The target was the glutathione-dependent formaldehyde-activating protein GFA, from Pseudomonadota.

Target sequence: MPKITGRCLCGAVHYESDAEPVMVAACHCTTCQKNTGSAFSLNVVMPTGSVTIHGDSLKTYAEQADDAAEPFYRSFCTQCGSPITGQGAAYPGIMFIKAGTLDDPSWVKPDMHLWCSEKQPWLQIVDTGKQCQAGPE

Starting minibinder sequence: DREESEFIARLIRRLRRFLDRGDAEGAVAMAEWMEMSTRDLRELVRRLEELARSLRDPAARRIVERLIRRLRRRLQ

Predicted structure:
Amino acid sequence: MPKITGRCLCGAVHYESDAEPVMVAACHCTTCQKNTGSAFSLNVVMPTGSVTIHGDSLKTYAEQADDAAEPFYRSFCTQCGSPITGQGAAYPGIMFIKAGTLDDPSWVKPDMHLWCSEKQPWLQIVDTGKQCQAGPE
Amino acid sequence: DREESEFIARLIRRLRRFLDRGDAEGAVAMAEWMEMSTRDLRELVRRLEELARSLRDPAARRIVERLIRRLRRRLQ
């Protein structure tokens, strides 16, 4: 498997992994829209221990939604703002890399689309990924 | 549901690949994703039981059997 590498916009935070991705998921929820400043987040799902992240400017925001039993942790670079990773405490064995931070994103194709009920109406999904109304079904 | 059955089949193939390589960490992560991402848990369990019967490696079989037990508890 090719090595996965990526970095934030300014380069202060960077990461690598030799592991094969578990899944690729696009999330259309409004929280992901706010977190990324985009119409959706595109995530590479990885085993938690498989990604080594470097950089002193990495910071984690603990998101606690009113209707969630466990927090969701979102990391970003404090120098440039790039969102880097996500992890839900409910599923500690998996973590998410924001696909836009990959050095080579050309292999990324969604296996699924989450929260299509909140998808921007102009966006047309043309890939074969599973489309879910809400979270993973 | 044909879409869900095809999705489950893709997940099973990916899990099998992690197991065949001896990548236990990847297999466990895949199992977590499978539990979170599938709608038809009865079909998932059925397919996992078929997979477990085909596995020759006891360590790989134990990973799959643990996932099956977890899913059966949710179905009760």
């Amino acid at each position: 498997m090719p090595k996965i590498t990526g970095r934030c916009l300014c380069g202060a935070v960077h990461y690598e992994s030799d592991a094969e991705p578990v899944m690729v998921a696009a999330c259309h929820c409004t929280t992901c829209q706010k977190n990324t400043g985009s119409a959706f987040s595109l995530n590479v799902v990885m085993p938690t221990g498989s990604v080594t992240i470097h950089g002193d400017s990495l910071k984690t925001y603990a998101e606690q939604a009113d209707d969630a039993a466990e927090p969701f942790y979102r990391s970003f670079c404090t120098q440039c703002g790039s969102p880097i990773t996500g992890q839900g405490a409910a599923y500690p064995g998996i973590m998410f890399i924001k696909a836009g931070t990959l050095d080579d994103p050309s292999w990324v194709k969604p296996d699924m689309h989450l929260w299509c009920s909140e998808k921007q109406p102009w966006l047309q999904i043309v890939d074969t990924g599973k489309q879910c109304q809400a979270g993973p079904e | 549901d044909r879409e869900e059955s095809e999705f489950i089949a893709r997940l099973i193939r990916r899990l099998r690949r992690f197991l065949d390589r001896g990548d236990a960490e990847g297999a466990v992560a895949m199992a977590e994703w499978m539990e979170m991402s599938t709608r038809d848990l009865r079909e998932l369990v059925r397919r996992l039981e078929e997979l477990a019967r085909s596995l020759r490696d006891p360590a790989a079989r134990r990973i799959v059997e643990r996932l099956i037990r977890r899913l059966r508890r949710r179905l009760q």

All structures and binding outcomes described here were predicted by computation, not measured.

## Candidate 1: position 33

With alanine in place of Trp33 in the binder's second helix, computed binding went down sharply. The indole had covered a hydrophobic patch formed by target Val22, Met23, Ala25, Val45, Ile94, Phe96 and Met112. A methyl group presumably left this surface exposed, although the variant could not be positioned reliably. The starting design was retained.

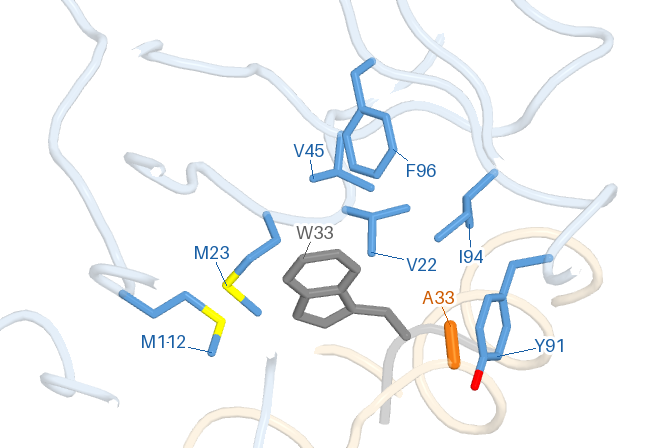
Alanine (orange) in place of binder Trp33 (gray), superimposed on the earlier pose, with target residues including Met23, Ile94 and Phe96 in blue. In every panel, a dashed line is a polar contact in that particular model; the text goes by what most predictions agree on, which may be fewer bonds.

## Candidate 2: positions 3, 4 and 18

Aspartate in place of Glu3, arginine in place of Glu4 and leucine in place of Phe18, all in the first helix, lowered computed binding and were discarded. Binder Arg4 paired with target Glu137 but brought positive charge near target Lys130, formerly a salt-bridge partner. Leucine lost the phenyl ring's contacts with target Glu20 and Val22. Either change could have contributed.

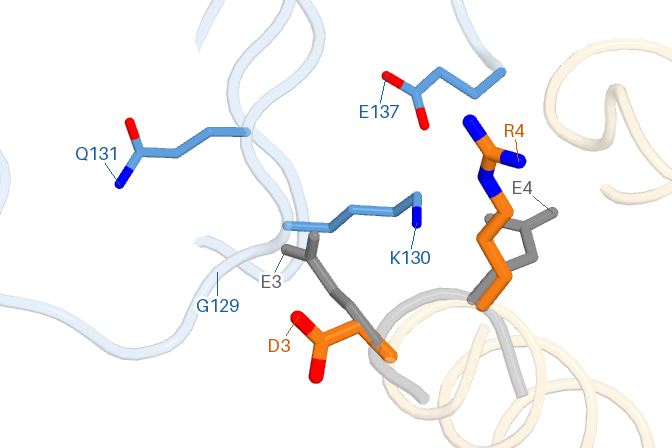
Arginine in place of binder Glu4 and aspartate in place of Glu3, with target Lys130 and Glu137.

## Candidate 3: position 26

The modelled interface deteriorated with aspartate in place of Gly26 in the second helix, so glycine stayed. Glycine had only grazed target Pro47, whereas aspartate pressed against it, probably an unfavorable setting for a carboxylate that prefers water.

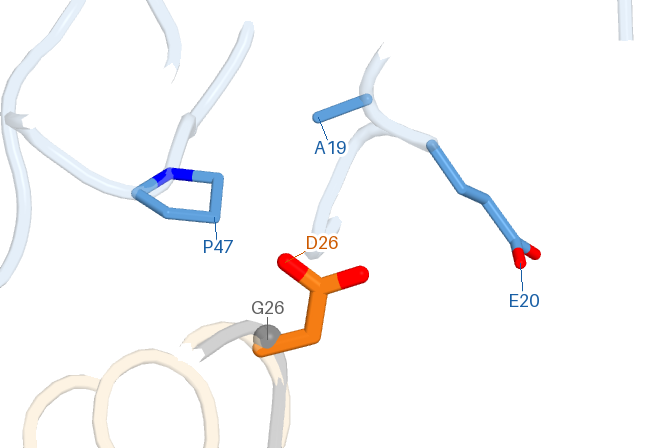
Aspartate in place of binder Gly26, with target Ala19, Glu20 and Pro47.

## Candidate 4: position 4

Leucine in place of Glu4 left computed binding essentially unchanged and was not adopted. The salt bridge to target Lys130 gave way to a marginal contact, suggesting that this ion pair contributed little.

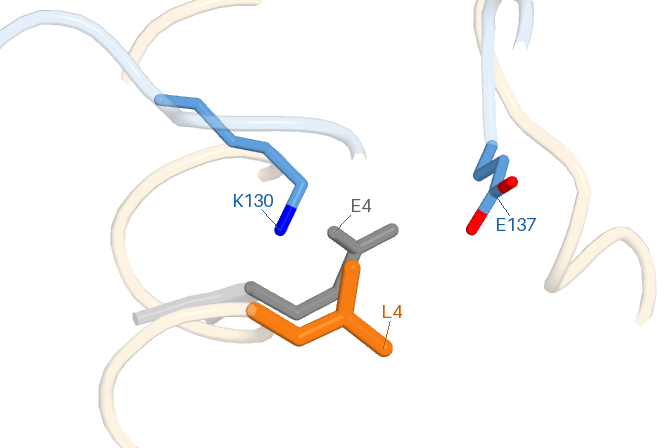
Leucine in place of binder Glu4, with target Lys130 and Glu137.

## Candidate 5: positions 7, 14 and 21

A candidate with valine in place of Phe7, lysine in place of Arg14 and histidine in place of Arg21 was predicted to bind about as tightly as the starting design. Valine still met target Lys130 but not Met112. Lysine hydrogen-bonded to the target backbone at Pro21 and Val22 but lacked the salt bridge to Asp111, and histidine lost the one to target Glu20. These first-helix edits were not carried forward.

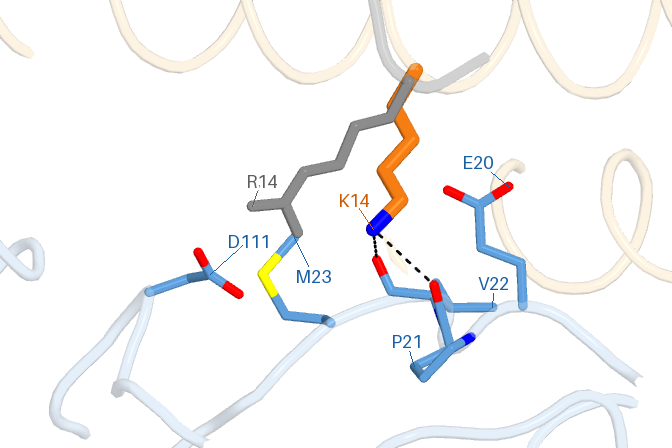
Lysine in place of binder Arg14, with target Pro21, Val22 and Asp111.

## Candidate 6: position 17

Computed binding held steady with lysine in place of Arg17 in the first helix, and arginine was retained. Despite its positive charge, lysine did not maintain the salt bridge to target Glu20, which therefore appeared dispensable.

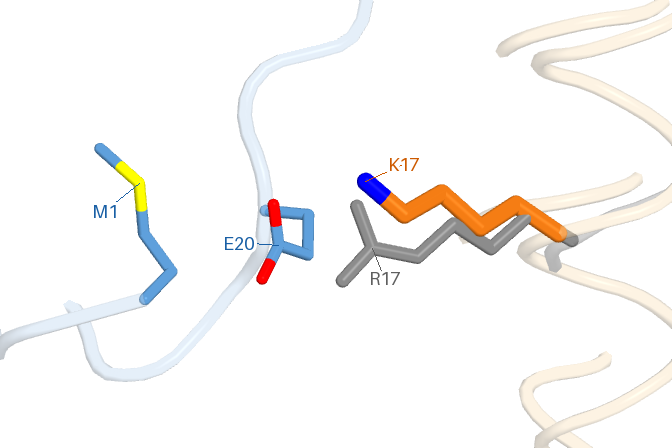
Lysine in place of binder Arg17, with target Met1 and Glu20.

## Candidate 7: position 30

With leucine in place of Met30 in the second helix, the modelled interface improved, giving a new best design so far. Both side chains rested against target Val22, and binder Trp33 lost its own contact with that residue, so the contacts did not explain the gain. The less flexible leucine may have cost less entropy to hold in position.

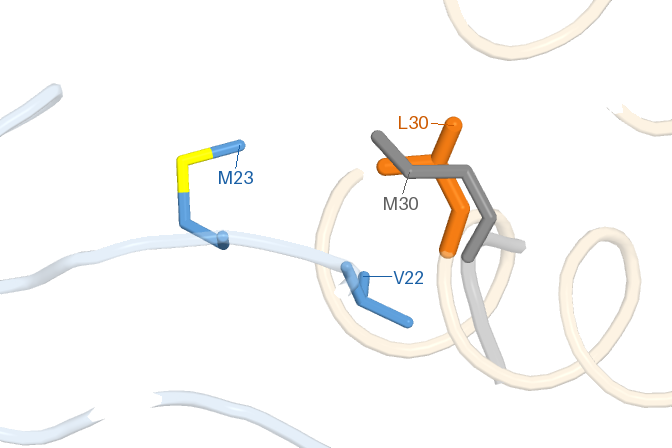
Leucine in place of binder Met30, with target Val22 and Met23.

## Candidate 8: positions 7, 25 and 39

Leucine in place of Phe7, phenylalanine in place of Glu25 and isoleucine in place of Arg39 sent computed binding far below that of the best design so far. Leucine preserved contact with target Met112 and Lys130, but phenylalanine scarcely reached target Pro47. In the binder's loop, Ile39 made a backbone hydrogen bond with target Glu137. Elsewhere, binder Glu3 and Ser37 lost hydrogen bonds to target Gln131 and Lys130, respectively, and binder Phe18 left target Val22. No single edit could be blamed, and none was kept.

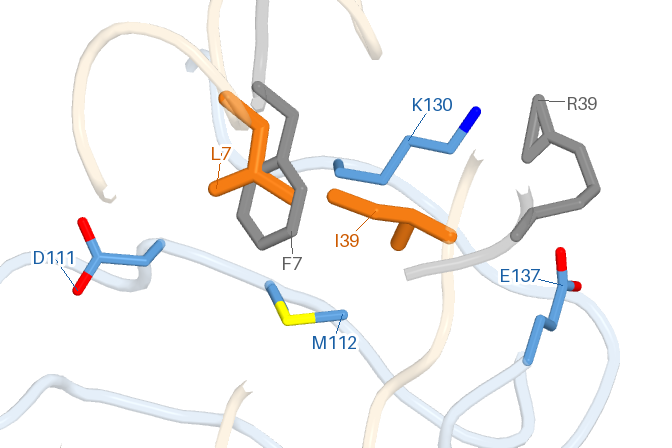
Leucine in place of binder Phe7 and isoleucine in place of Arg39, with target Met112, Lys130 and Glu137.

## Candidate 9: position 33

With tyrosine in place of Trp33, the binder was predicted to bind more weakly, and tryptophan remained. Tyrosine reached target Met23, Val45, Ile94 and Met112 but no longer Ala25 or Phe96. The smaller, more polar ring probably covered the hydrophobic patch less effectively.

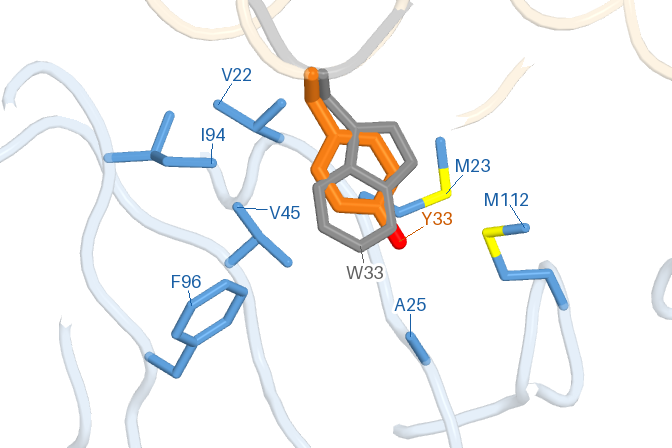
Tyrosine in place of binder Trp33, with target residues including Met23, Ala25, Ile94 and Phe96.

## Candidate 10: positions 25, 33 and 36

Isoleucine in place of Glu25, alanine in place of Trp33 and isoleucine in place of Met36 raised computed binding, and all three second-helix edits were carried forward. Binder Ile25 gave target Pro47 a nonpolar partner, plausibly a better match than glutamate. However, alanine retained only target Met23, and binder Ile36 kept target Tyr91 while losing Pro136. The first helix gained contacts, with binder Glu4 lying against target Lys130, and binder Phe7 and Arg10 engaging target Asp111.

Alanine at position 33 had been very damaging alone, so its effect apparently depended on the surrounding sequence. The contacts did not fully explain this reversal.

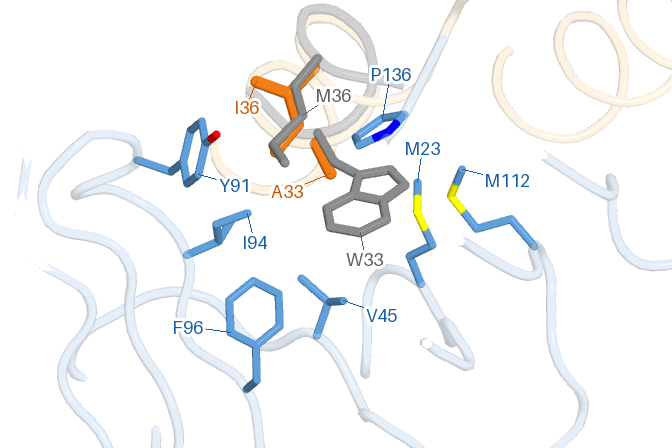
Alanine in place of binder Trp33 and isoleucine in place of Met36, with target residues including Met23, Tyr91 and Pro136.

## Candidate 11: positions 4, 25 and 36

With asparagine in place of Glu4, tyrosine in place of Ile25 and leucine in place of Ile36, the modelled interface deteriorated, and the edits were dropped. Tyrosine added contacts with target Ser50 and the Thr48 backbone, while leucine stayed against target Tyr91. Asparagine exchanged the salt bridge to target Lys130 for a hydrogen bond. Binder Arg10 also lost its ion pair with target Asp111, and binder Ser37 its hydrogen bond to target Lys130. Together, the losses may have outweighed the additions.

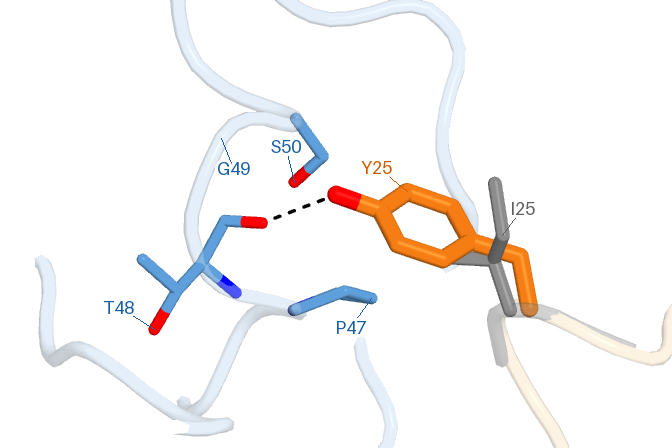
Tyrosine in place of binder Ile25, with target Pro47, Thr48, Gly49 and Ser50.

## Candidate 12: positions 25, 32 and 37

Valine in place of Ile25, leucine in place of Glu32 and alanine in place of Ser37 made little difference to computed binding and were not adopted. Valine still touched target Pro47, and leucine traded a hydrogen bond to target Gly93 for nonpolar contact with Ile94. Alanine preserved serine's contacts, including a backbone hydrogen bond to target Lys130 that needed no hydroxyl.

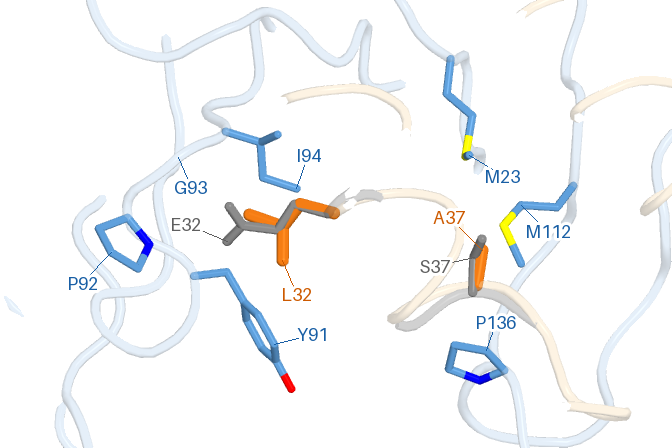
Alanine in place of binder Ser37 and leucine in place of Glu32, with target residues including Met23, Gly93, Ile94 and Met112.

## Candidate 13: position 30

Computed binding went down steeply with phenylalanine in place of Leu30, so leucine was kept. Contact with target Val22 persisted, but binder Arg10 lost both its hydrogen bond and its salt bridge to target Asp111, and binder Glu4 no longer lay against target Lys130. The bulky ring may have displaced the first helix.

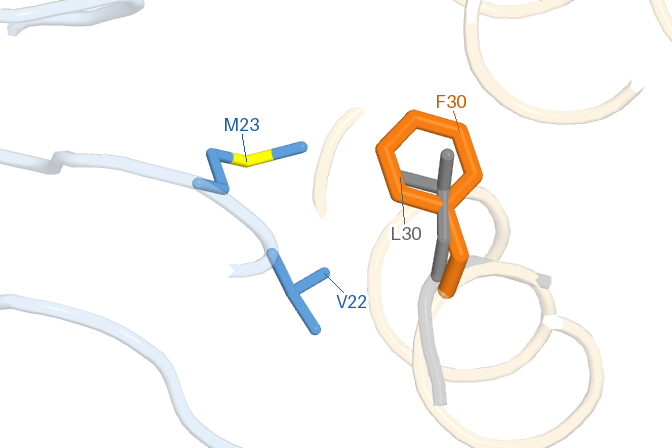
Phenylalanine in place of binder Leu30, with target Val22 and Met23.

## Candidate 14: position 36

The candidate with tryptophan in place of Ile36 was predicted to bind more tightly and became the best design so far. Isoleucine had met only target Tyr91, whereas the indole also reached Met23, Ile94, Phe96, Met112, Leu114 and Pro136. Binder Ala33 gained contact with target Ile94 as well. The benefit probably came from covering much of the patch once occupied by binder Trp33, now from one helical turn further along.

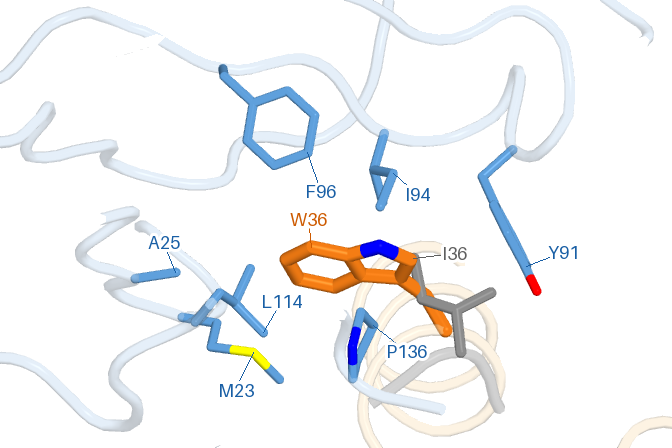
Tryptophan in place of binder Ile36, with target residues including Tyr91, Ile94, Phe96 and Leu114.

## Candidate 15: positions 30, 32 and 36

Methionine in place of Leu30, serine in place of Glu32 and isoleucine in place of Trp36 brought computed binding down and were discarded. Methionine still met target Val22, and serine bonded to the target backbone at Pro92 instead of Gly93. Isoleucine retained only target Tyr91. The decline was consistent with undoing two individually favorable edits, although serine's part could not be separated.

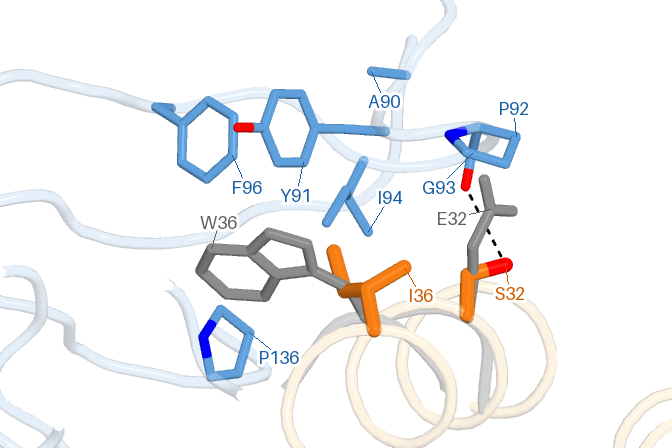
Isoleucine in place of binder Trp36 and serine in place of Glu32, with target residues including Tyr91, Pro92, Gly93 and Phe96.

## Candidate 16: position 17

With methionine in place of Arg17, the modelled interface was neither clearly better nor worse, and the edit was not kept. The neutral side chain made no lasting target contact, again suggesting that the salt bridge to target Glu20 mattered little.

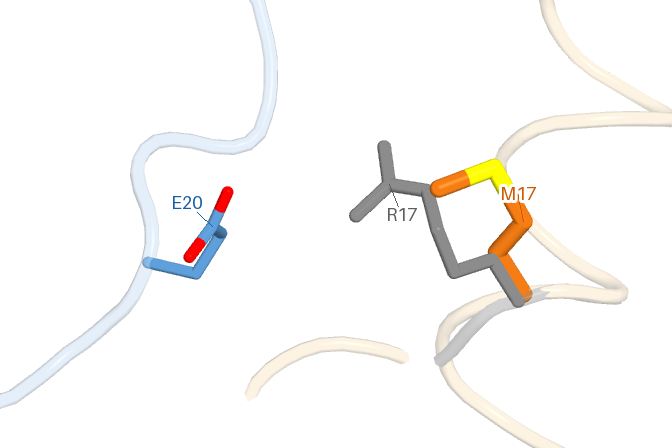
Methionine in place of binder Arg17, with target Glu20.

## The final design and the target's preferences

Candidate 14 was the best overall and was predicted to bind far more tightly than the starting design. It carried isoleucine in place of Glu25, leucine in place of Met30, alanine in place of Trp33 and tryptophan in place of Met36.

Final sequence: DREESEFIARLIRRLRRFLDRGDAIGAVALAEAMEWSTRDLRELVRRLEELARSLRDPAARRIVERLIRRLRRRLQ

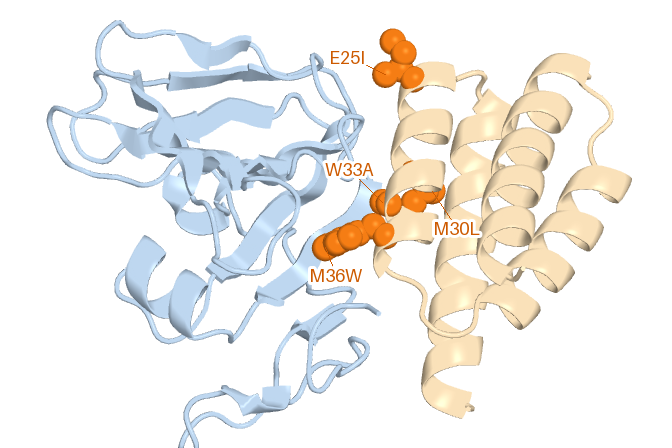
The final complex, with the target in pale blue, the binder in pale orange and side chains differing from the start as orange spheres.

The predictions favored a large aromatic side chain over target Met23, Ile94, Phe96 and Met112, best supplied by binder Trp36 alongside a small Ala33. They also favored leucine at position 30 against target Val22, while isoleucine or valine at 25 appeared suited to target Pro47, though neither was tested alone. Around this core, binder Phe7, Arg10, Arg14 and the Ser37 backbone engaged the target's Asp111, Met112 and Lys130 region. The salt bridges from binder positions 4 and 17 were individually dispensable.

The predictions disfavored aspartate at binder position 26, phenylalanine at 30 and, in most backgrounds tried, shrinking the tryptophan that covered the hydrophobic patch.